# Shaping a nanobody against a nucleotidyl transferase domain protein

The target is a polymerase nucleotidyl transferase domain-containing protein from *Arsenicibacter rosenii*.

Target sequence: MHPIVEQKMASLKQLCEAHKIKSMYLFGSAVDGTFNEQRSDIDFLVRFQDGLRPEEAGQHLLTLQCELEDLFSRKVDLMIERPFRNPYFANSVEATKQMIYAA

Starting nanobody, numbered sequentially along the chain: QVQLVESGGGLVQPGGSLRLSCVDSRSISIFSIKNWYRQAPGKERELVAALGGFGRTAYADSVKGRFTISRDNAKNTVYLQMRDLKPEDTAVYYCNLEDMLYPDYNPWGQGTQVTVSS

Predicted structure:
């Protein structure tokens, strides 16, 4: 885990709690050692707690993505954990994902 | 039946450019993964470009640097800008969504033909 994420873990945990996140993974360059502090996005994969309607999950996803961008002062990619059919995203997640929060 | 509608295909010379459009007729979340696939005659359908809900992109090696996927959320439209087209880019191009919020919603369009020939 890149130090930029590690340094913000307390705030990240509070955001996950506020948005009913069951689990969060980090993936991509922040895990595989290729992170560029000037250019890289931070990539997160989340699962919501059971019982959320899709509209509720969508609202949390939008707000959380914006709050994470504010927290890290950079672009954040945020995806919901699922069996991806797209091999490019599936392969990146499988190769690099690292759990950073669990409720 | 709700489907995606692709447009912008056509006949173009090598080195030319085309911009494909894909319109989703439903008002569904913009957080789906937007995919462009292509299928040449006698070949399997292959992924060409993908765009995540918050802007992450991926490209097949054969099109990197030449193709750009983008979106206009206000128009509910996904684009594939194709530059420096080559005869091997000749195929039917298909738009597809993988919805993150509604996992059973994975629609396909009927495709738009791109032909690159002198």
């Amino acid at each position: 885990m890149h130090p930029i994420v590690e340094q913000k873990m307390a705030s990240l945990k509070q955001l996950c709690e506020a948005h009913k996140i069951k689990s969060m993974y980090l993936f991509g360059s922040a895990v595989d050692g290729t992170f560029n502090e000037q250019r890289s996005d931070i990539d997160f994969l989340v699962r919501f707690q059971d019982g959320l309607r899709p509209e509720e999950a969508g609202q949390h996803l939008l707000t959380l993505q914006c709050e994470l961008e504010d927290l890290f002062s950079r672009k954040v990619d945020l995806m919901i954990e699922r069996p991806f059919r797209n091999p490019y995203f599936a392969n990146s997640v499988e190769a690099t994902k690292q759990m950073i929060y669990a409720a | 039946q709700v489907q995606l509608v692709e447009s912008g295909g056509g006949l173009v010379q090598p080195g030319g450019s085309l911009r494909l459009s894909c319109v989703d007729s439903r008002s569904i979340s913009i957080f789906s993964i937007k995919n462009w696939y292509r299928q040449a005659p006698g070949k399997e359908r292959e992924l060409v470009a993908a765009l995540g809900g918050f802007g992450r992109t991926a490209y097949a090696d054969s099109v990197k640097g030449r193709f750009t996927i983008s979106r206009d959320n206000a128009k509910n439209t996904v684009y594939l800008q194709m530059r420096d087209l080559k005869p091997e880019d000749t195929a039917v191009y298909y738009c597809n969504l993988e919805d993150m919020l509604y996992p059973d919603y994975n629609p396909w369009g009927q495709g738009t033909q791109v032909t690159v020939s002198s």

Every structure here is computed rather than measured, so read each effect on binding as a prediction.

## 1. What happens when Asp99 changes to Phe?

This CDR3 replacement is predicted to be harmful. Both residues only graze the target's Arg82, so the ring finds nothing new to rest on, while the binder's Leu101 loses touch with the target's Gly58. The bulkier side chain may disturb the loop.

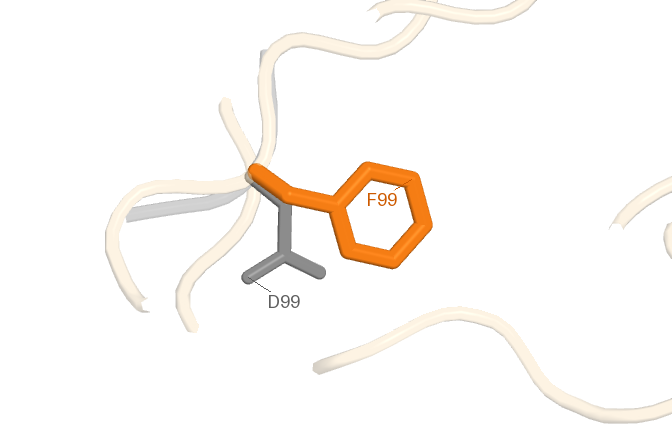
Asp99 to Phe, with the old side chain gray and the new one orange; target residues are blue in close-ups, but none is near enough to draw here. Dashes in these pictures mark polar contacts in a single prediction; the text counts only contacts that most of the models share.

## 2. Does Ile30 to Arg make a difference?

The replacement is predicted to be harmless, but no improvement. Ile30, in CDR1, has no lasting contact with the target, whereas Arg reaches the target's Leu62. That touch apparently adds little, and the starting design remains the incumbent.

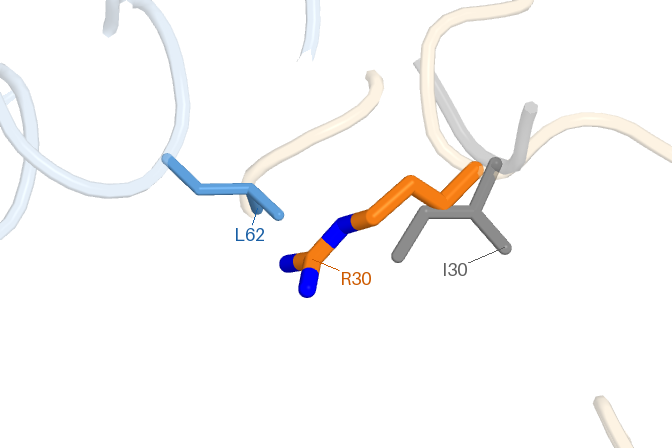
Ile30 to Arg, beside the target's Leu62.

## 3. What if Ile30 to Arg comes with Met100 to Gly?

The pair is expected to bind about as well as the incumbent and is not kept. Arg30 only brushes the target's Leu62, and Gly100 gives up Met's packing against the target's Met79 and Ile80.

Elsewhere, the binder's Ile33 leaves Met79, but its Leu101 moves from the target's Gly58 to Ile80, and its Asn106 hydrogen bonds to the target's Arg82. These gains may offset the losses.

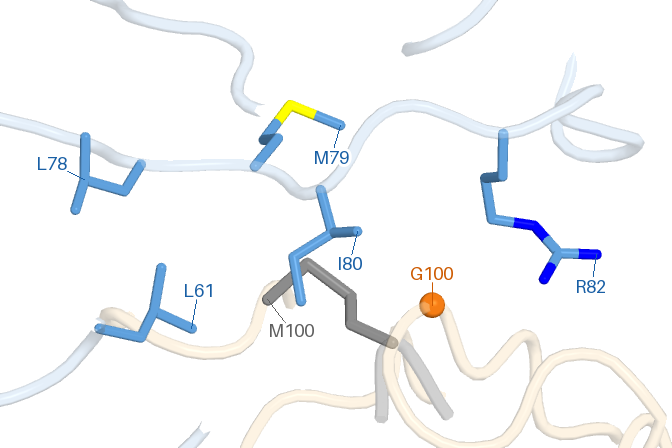
Met100 to Gly, with the target's Met79, Ile80 and Arg82 among the residues drawn.

## 4. How does Gly52 to Thr fare?

The variant is predicted to bind more tightly and becomes the incumbent. Gly52, in CDR2, hardly reaches the target's Phe89. Thr packs against both Phe89 and the target's Asp77, and hydrogen bonds to the latter. With a hydroxyl and a methyl group, it seems well matched to a spot that is part acidic and part aromatic.

The binder's Phe54 also gains the target's Leu62, though framework residue Leu47 loses the target's Tyr88.

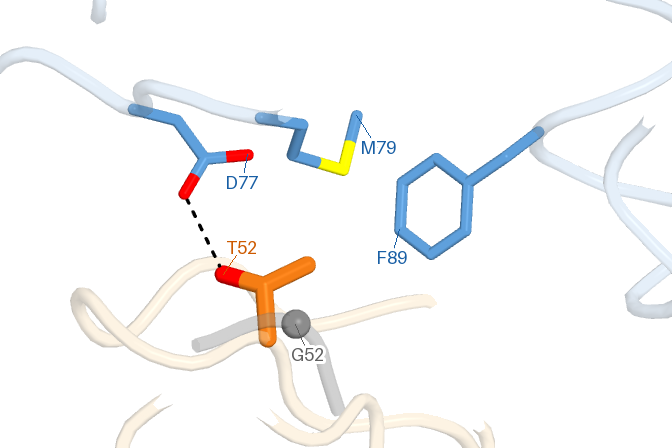
Gly52 to Thr, with the target's Asp77, Met79 and Phe89.

## 5. What comes of Phe54 to Arg with Met100 to Gln?

This design is expected to be a much weaker binder. In CDR2, Phe54 lies against the target's Leu62, Gln65 and Leu78. Arg keeps Gln65 and forms a salt bridge with the target's Glu69, but abandons the leucines. Gln100 holds the target's Met79 and gains a backbone hydrogen bond with Arg82, yet loses Ile80.

The new polar contacts probably cannot repay the lost hydrophobic packing, though the blame cannot be divided between the replacements.

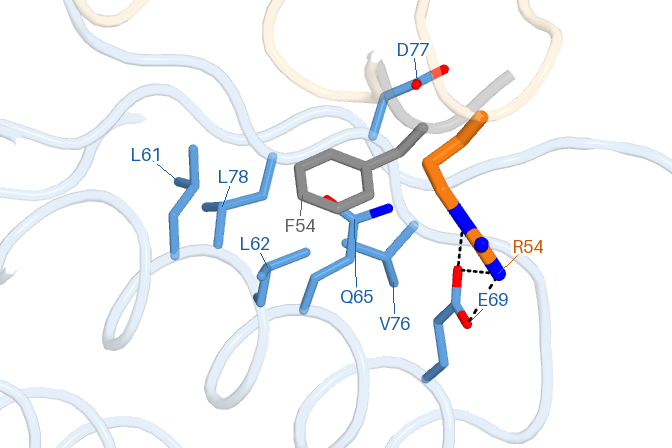
Phe54 to Arg, near the target's Leu62, Gln65, Glu69 and Leu78.

## 6. Do Ile30 to Tyr and Tyr102 to Met shift the balance?

Predicted binding stays about level, so the incumbent stands. Tyr30 settles against the target's Leu62, which Ile only skims. In CDR3, Met102 drops Tyr's contact with the target's Pro54, and neighboring Leu101 comes away from the target's Ala57 and Gly58. Either the changes cancel or these contacts matter little.

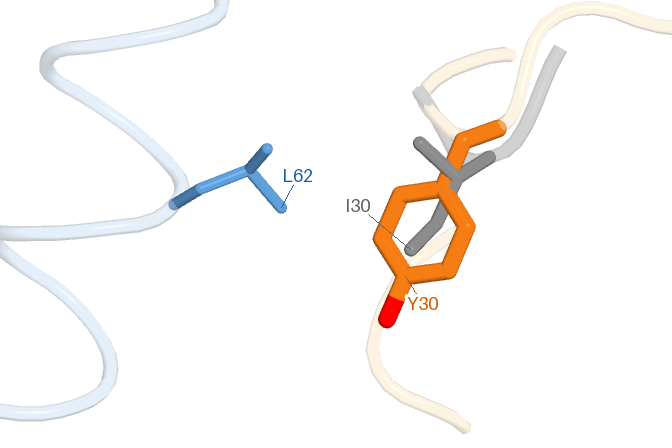
Ile30 to Tyr, next to the target's Leu62.

## 7. What about Leu101 to Ala with Asn106 to Tyr?

Together these CDR3 replacements are predicted to be very harmful. Ala is too short to keep Leu's contacts with the target's Ala57 and Gly58, and Tyr106 only grazes the target's Arg85, where Asn packs. The binder's Tyr102 also leaves the target's Pro54.

A new salt bridge from the binder's Asp104 to Arg85 does not rescue the design. Either replacement could be responsible.

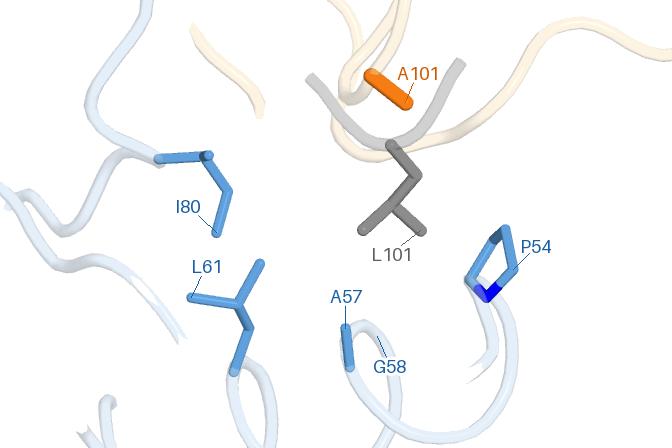
Leu101 to Ala, with the target's Pro54, Ala57, Gly58, Leu61 and Ile80.

## 8. How does the design respond to Glu98 to Gly?

It is predicted to bind far more weakly, and the model finds no reliable placement for it. In the incumbent, this CDR3 glutamate packs on the target's Arg85 and Asn86 and hydrogen bonds to their backbone. A carboxylate is a good acceptor for backbone NH groups, and Gly has no side chain to offer. Glu98 looks like an anchor.

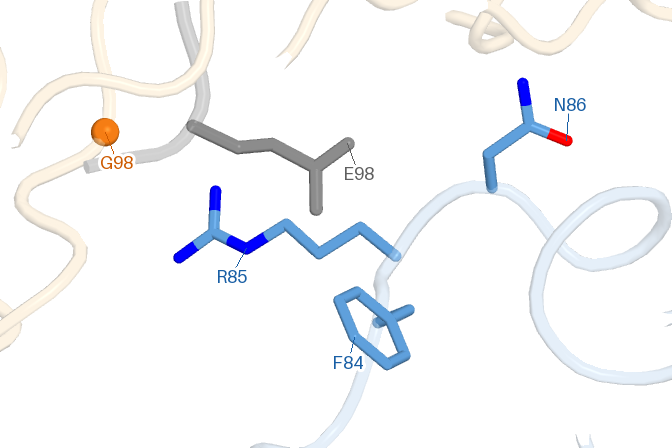
Glu98 to Gly, with the target's Phe84, Arg85 and Asn86.

## 9. Where do Phe54 to Tyr and Ala58 to Thr lead?

The CDR2 pair is expected to give a weaker binder. Tyr54 retains the target's Gln65 and Leu78 but loses Leu62. Thr58 touches the target's Tyr88 just as Ala does, and the binder's Arg56 slips off the target's Phe89. Both replacements bring a hydroxyl to largely nonpolar surfaces, which may be the cost, but this round does not separate them.

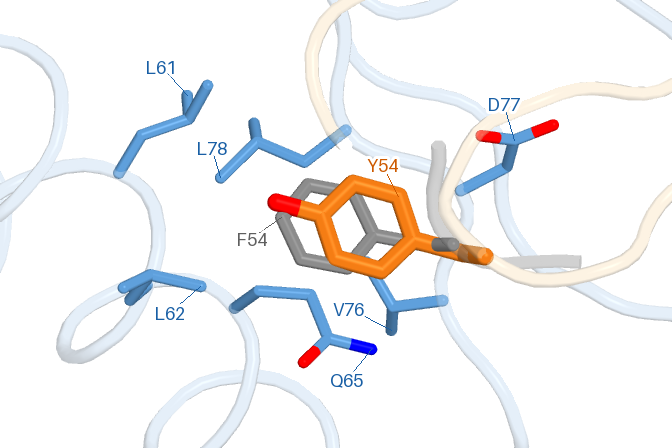
Phe54 to Tyr, near the target's Leu61, Leu62, Gln65 and Leu78.

## 10. What does Pro103 to Asp do?

It is predicted to be neutral and is not carried forward. Pro103, in CDR3, sits just within reach of the target's Arg82 and Arg85, and Asp makes a salt bridge with Arg82. The binder's Glu98 also pairs with Arg82 and meets the target's Phe84, while its Thr52 reaches the target's Met79. The contacts alone do not explain why these gains bring no benefit.

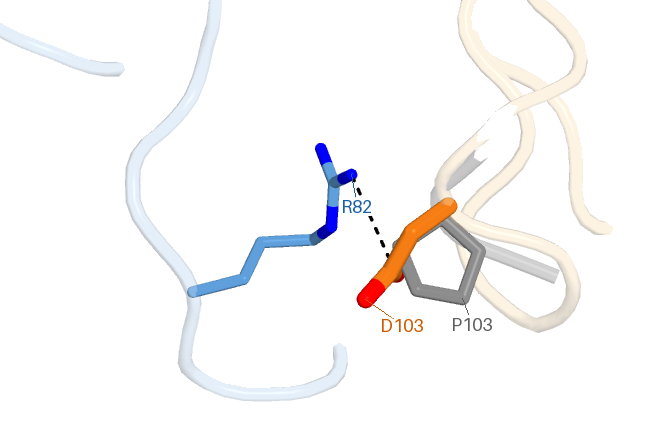
Pro103 to Asp, beside the target's Arg82.

## 11. What is the effect of Thr52 to Lys with Glu98 to Tyr?

Predicted binding falls sharply, and the arrangement of the complex becomes uncertain. The binder gives up both Thr52's fit against the target's Asp77 and Phe89 and the carboxylate that grips the backbone of the target's Arg85 and Asn86. Given round 8, losing Glu98 could be enough, so this says little about Lys52.

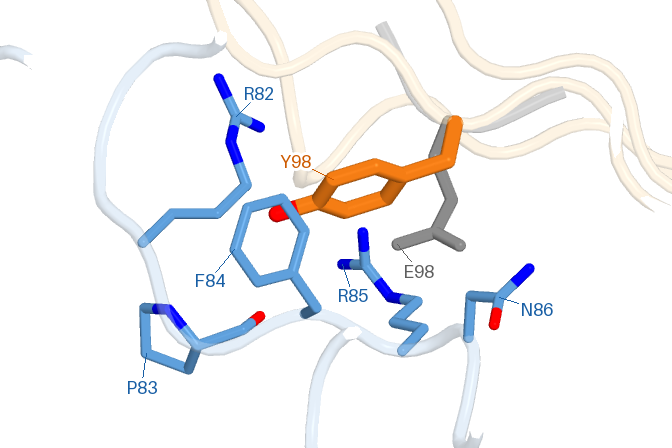
Glu98 to Tyr, laid onto the earlier design's pose, with the target's Arg82 through Asn86.

## 12. What follows from Asp99 to Gly?

A far weaker binder is expected, with no dependable bound position. In the incumbent, Asp99 makes a backbone hydrogen bond with the target's Arg82, which hardly explains so large a loss. Since Phe is also predicted to hurt here, Asp may help hold CDR3 in shape.

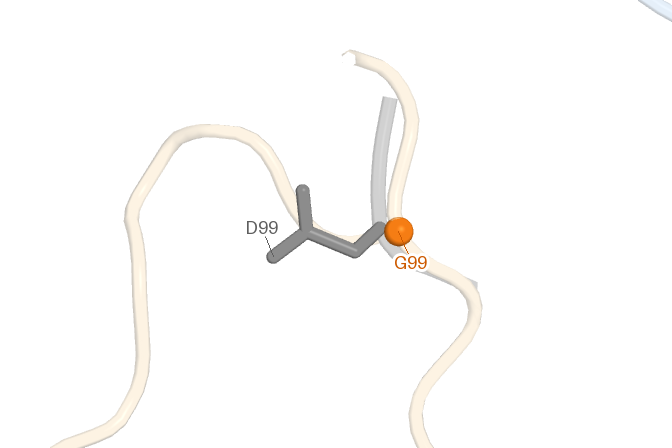
Asp99 to Gly, with no target residue close enough to draw.

## 13. How do Met100 to Ile and Asn106 to Gly play out?

The combination is predicted to bind much more weakly. Ile100 keeps the target's Met79 but trades Ile80 for Arg82, and Gly106 loses most of Asn's contact with the target's Arg85. Round 3 tolerates losing the Met side chain, so lost packing at 100 is unlikely to be the whole story. Ile's branching or Gly's flexibility might unsettle the loop.

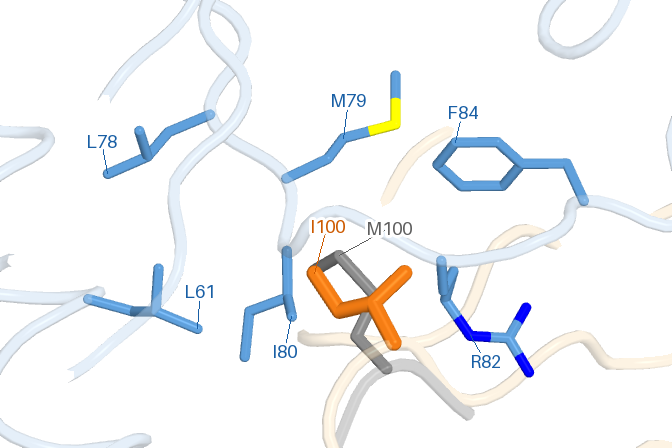
Met100 to Ile, near the target's Met79, Ile80, Arg82 and Phe84.

## 14. What happens with Phe31 to Thr and Phe54 to Gln?

These replacements are predicted to be severely harmful, leaving no trustworthy model of the complex. Phe31, in CDR1, normally covers the target's Gly58, Leu61 and Leu62, while Phe54 covers Leu62, Gln65 and Leu78. Smaller polar residues probably cannot bury this greasy helical face, although neither ring is tested alone.

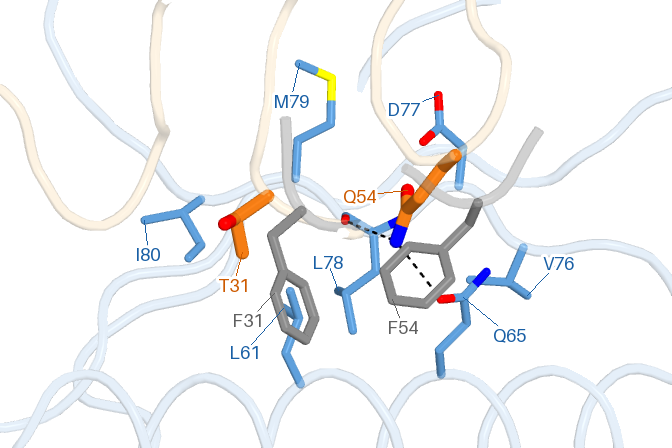
Phe54 to Gln and Phe31 to Thr, near the target's Leu61, Gln65 and Leu78.

## 15. What if Ile30 to Arg is paired with Leu101 to Phe?

This design is expected to be a stronger binder and takes over as incumbent. Arg30 again rests on the target's Leu62. Phe101 keeps Leu's contacts with the target's Ala57 and Gly58 and spreads onto Pro54, Leu61 and Ile80. The binder's Glu98 also picks up the target's Phe84.

Because Arg30 alone changes little in round 2, the ring's wider hydrophobic coverage is the likelier cause, though that comparison uses an earlier design.

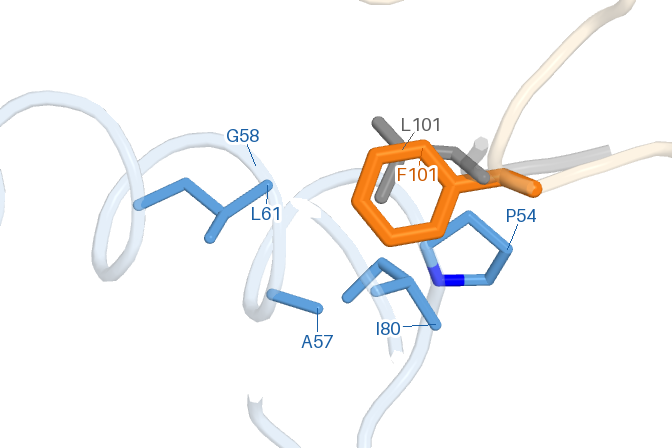
Leu101 to Phe, with the target's Pro54, Ala57, Gly58, Leu61 and Ile80.

## 16. Does Ile33 to Leu matter?

This CDR1 replacement is predicted to be helpful and is kept. Both isomers pack against the target's Phe84 and Phe89, but Leu also reaches Asn86. Branching farther from the backbone may simply fit better here. The gain comes even though the binder's Glu98 loses Phe84 and its Pro103 loses a backbone hydrogen bond with the target's Arg85.

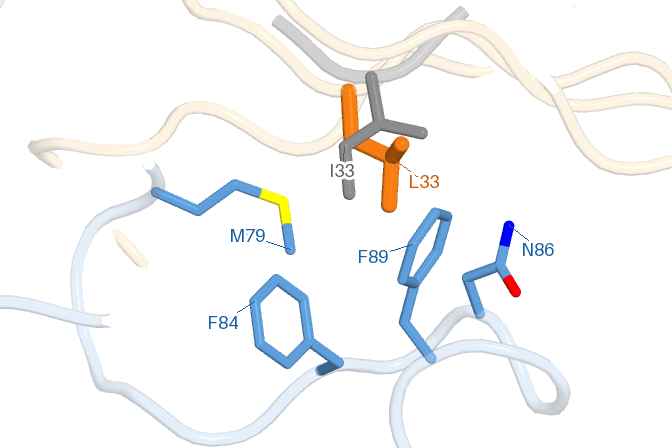
Ile33 to Leu, with the target's Met79, Phe84, Asn86 and Phe89.

## 17. How about Ala58 to Val with Asn106 to Asp?

The pair is predicted to bind more tightly, and both replacements stay. Val58 extends Ala's contact with the target's Tyr88 to include Phe89. Asp106 still packs on the target's Arg85 and adds salt bridges to both Arg82 and Arg85. The binder's Leu33 also gains the target's Met79, and its Glu98 packs on Arg82 and Phe84.

More hydrophobic bulk and a complementary charge are both plausible reasons, and neither is isolated.

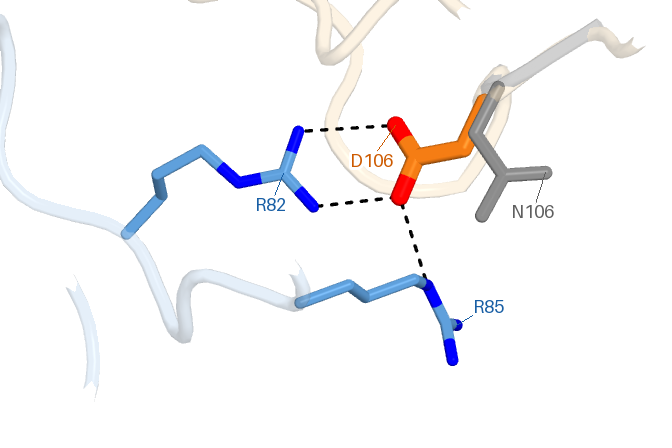
Asn106 to Asp, with the target's Arg82 and Arg85.

## What does this target want from a binder?

The best design overall carries Arg30, Leu33, Thr52, Val58, Phe101 and Asp106. It has a confidently modeled interface and is predicted to bind far more tightly than the starting nanobody.

Final sequence: QVQLVESGGGLVQPGGSLRLSCVDSRSISRFSLKNWYRQAPGKERELVAALTGFGRTVYADSVKGRFTISRDNAKNTVYLQMRDLKPEDTAVYYCNLEDMFYPDYDPWGQGTQVTVSS

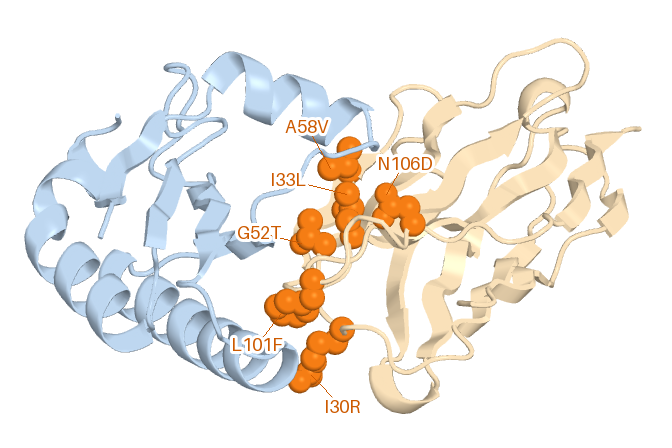
The final complex, with the target pale blue, the binder pale orange and the side chains that differ from the start as orange spheres.

The predictions favor broad hydrophobic coverage, with Phe at binder positions 31, 54 and 101 over the target's Pro54 to Gln65 helix and nearby Leu78 and Ile80. Around the target's Phe89, they favor compact side chains: Leu33, Val58 and Thr52, which also hydrogen bonds to the target's Asp77.

For the target's Arg82 to Asn86 loop, they favor acids: Glu98 as the apparent anchor, Asp99 as a possible support for CDR3, and Asp106 between the arginines. The binder's Asn35 and Arg56 make polar contacts with the target's Asn86 and Asp43, respectively, but go untested. Binder positions 30, 102 and 103 appear more forgiving.

The predictions argue against replacing Glu98 or Asp99. On the evidence of paired replacements, they also discourage polar residues at 31 and 54 and a smaller side chain at 101. An extra salt bridge is no guarantee of predicted gain, particularly when hydrophobic packing is lost along the way.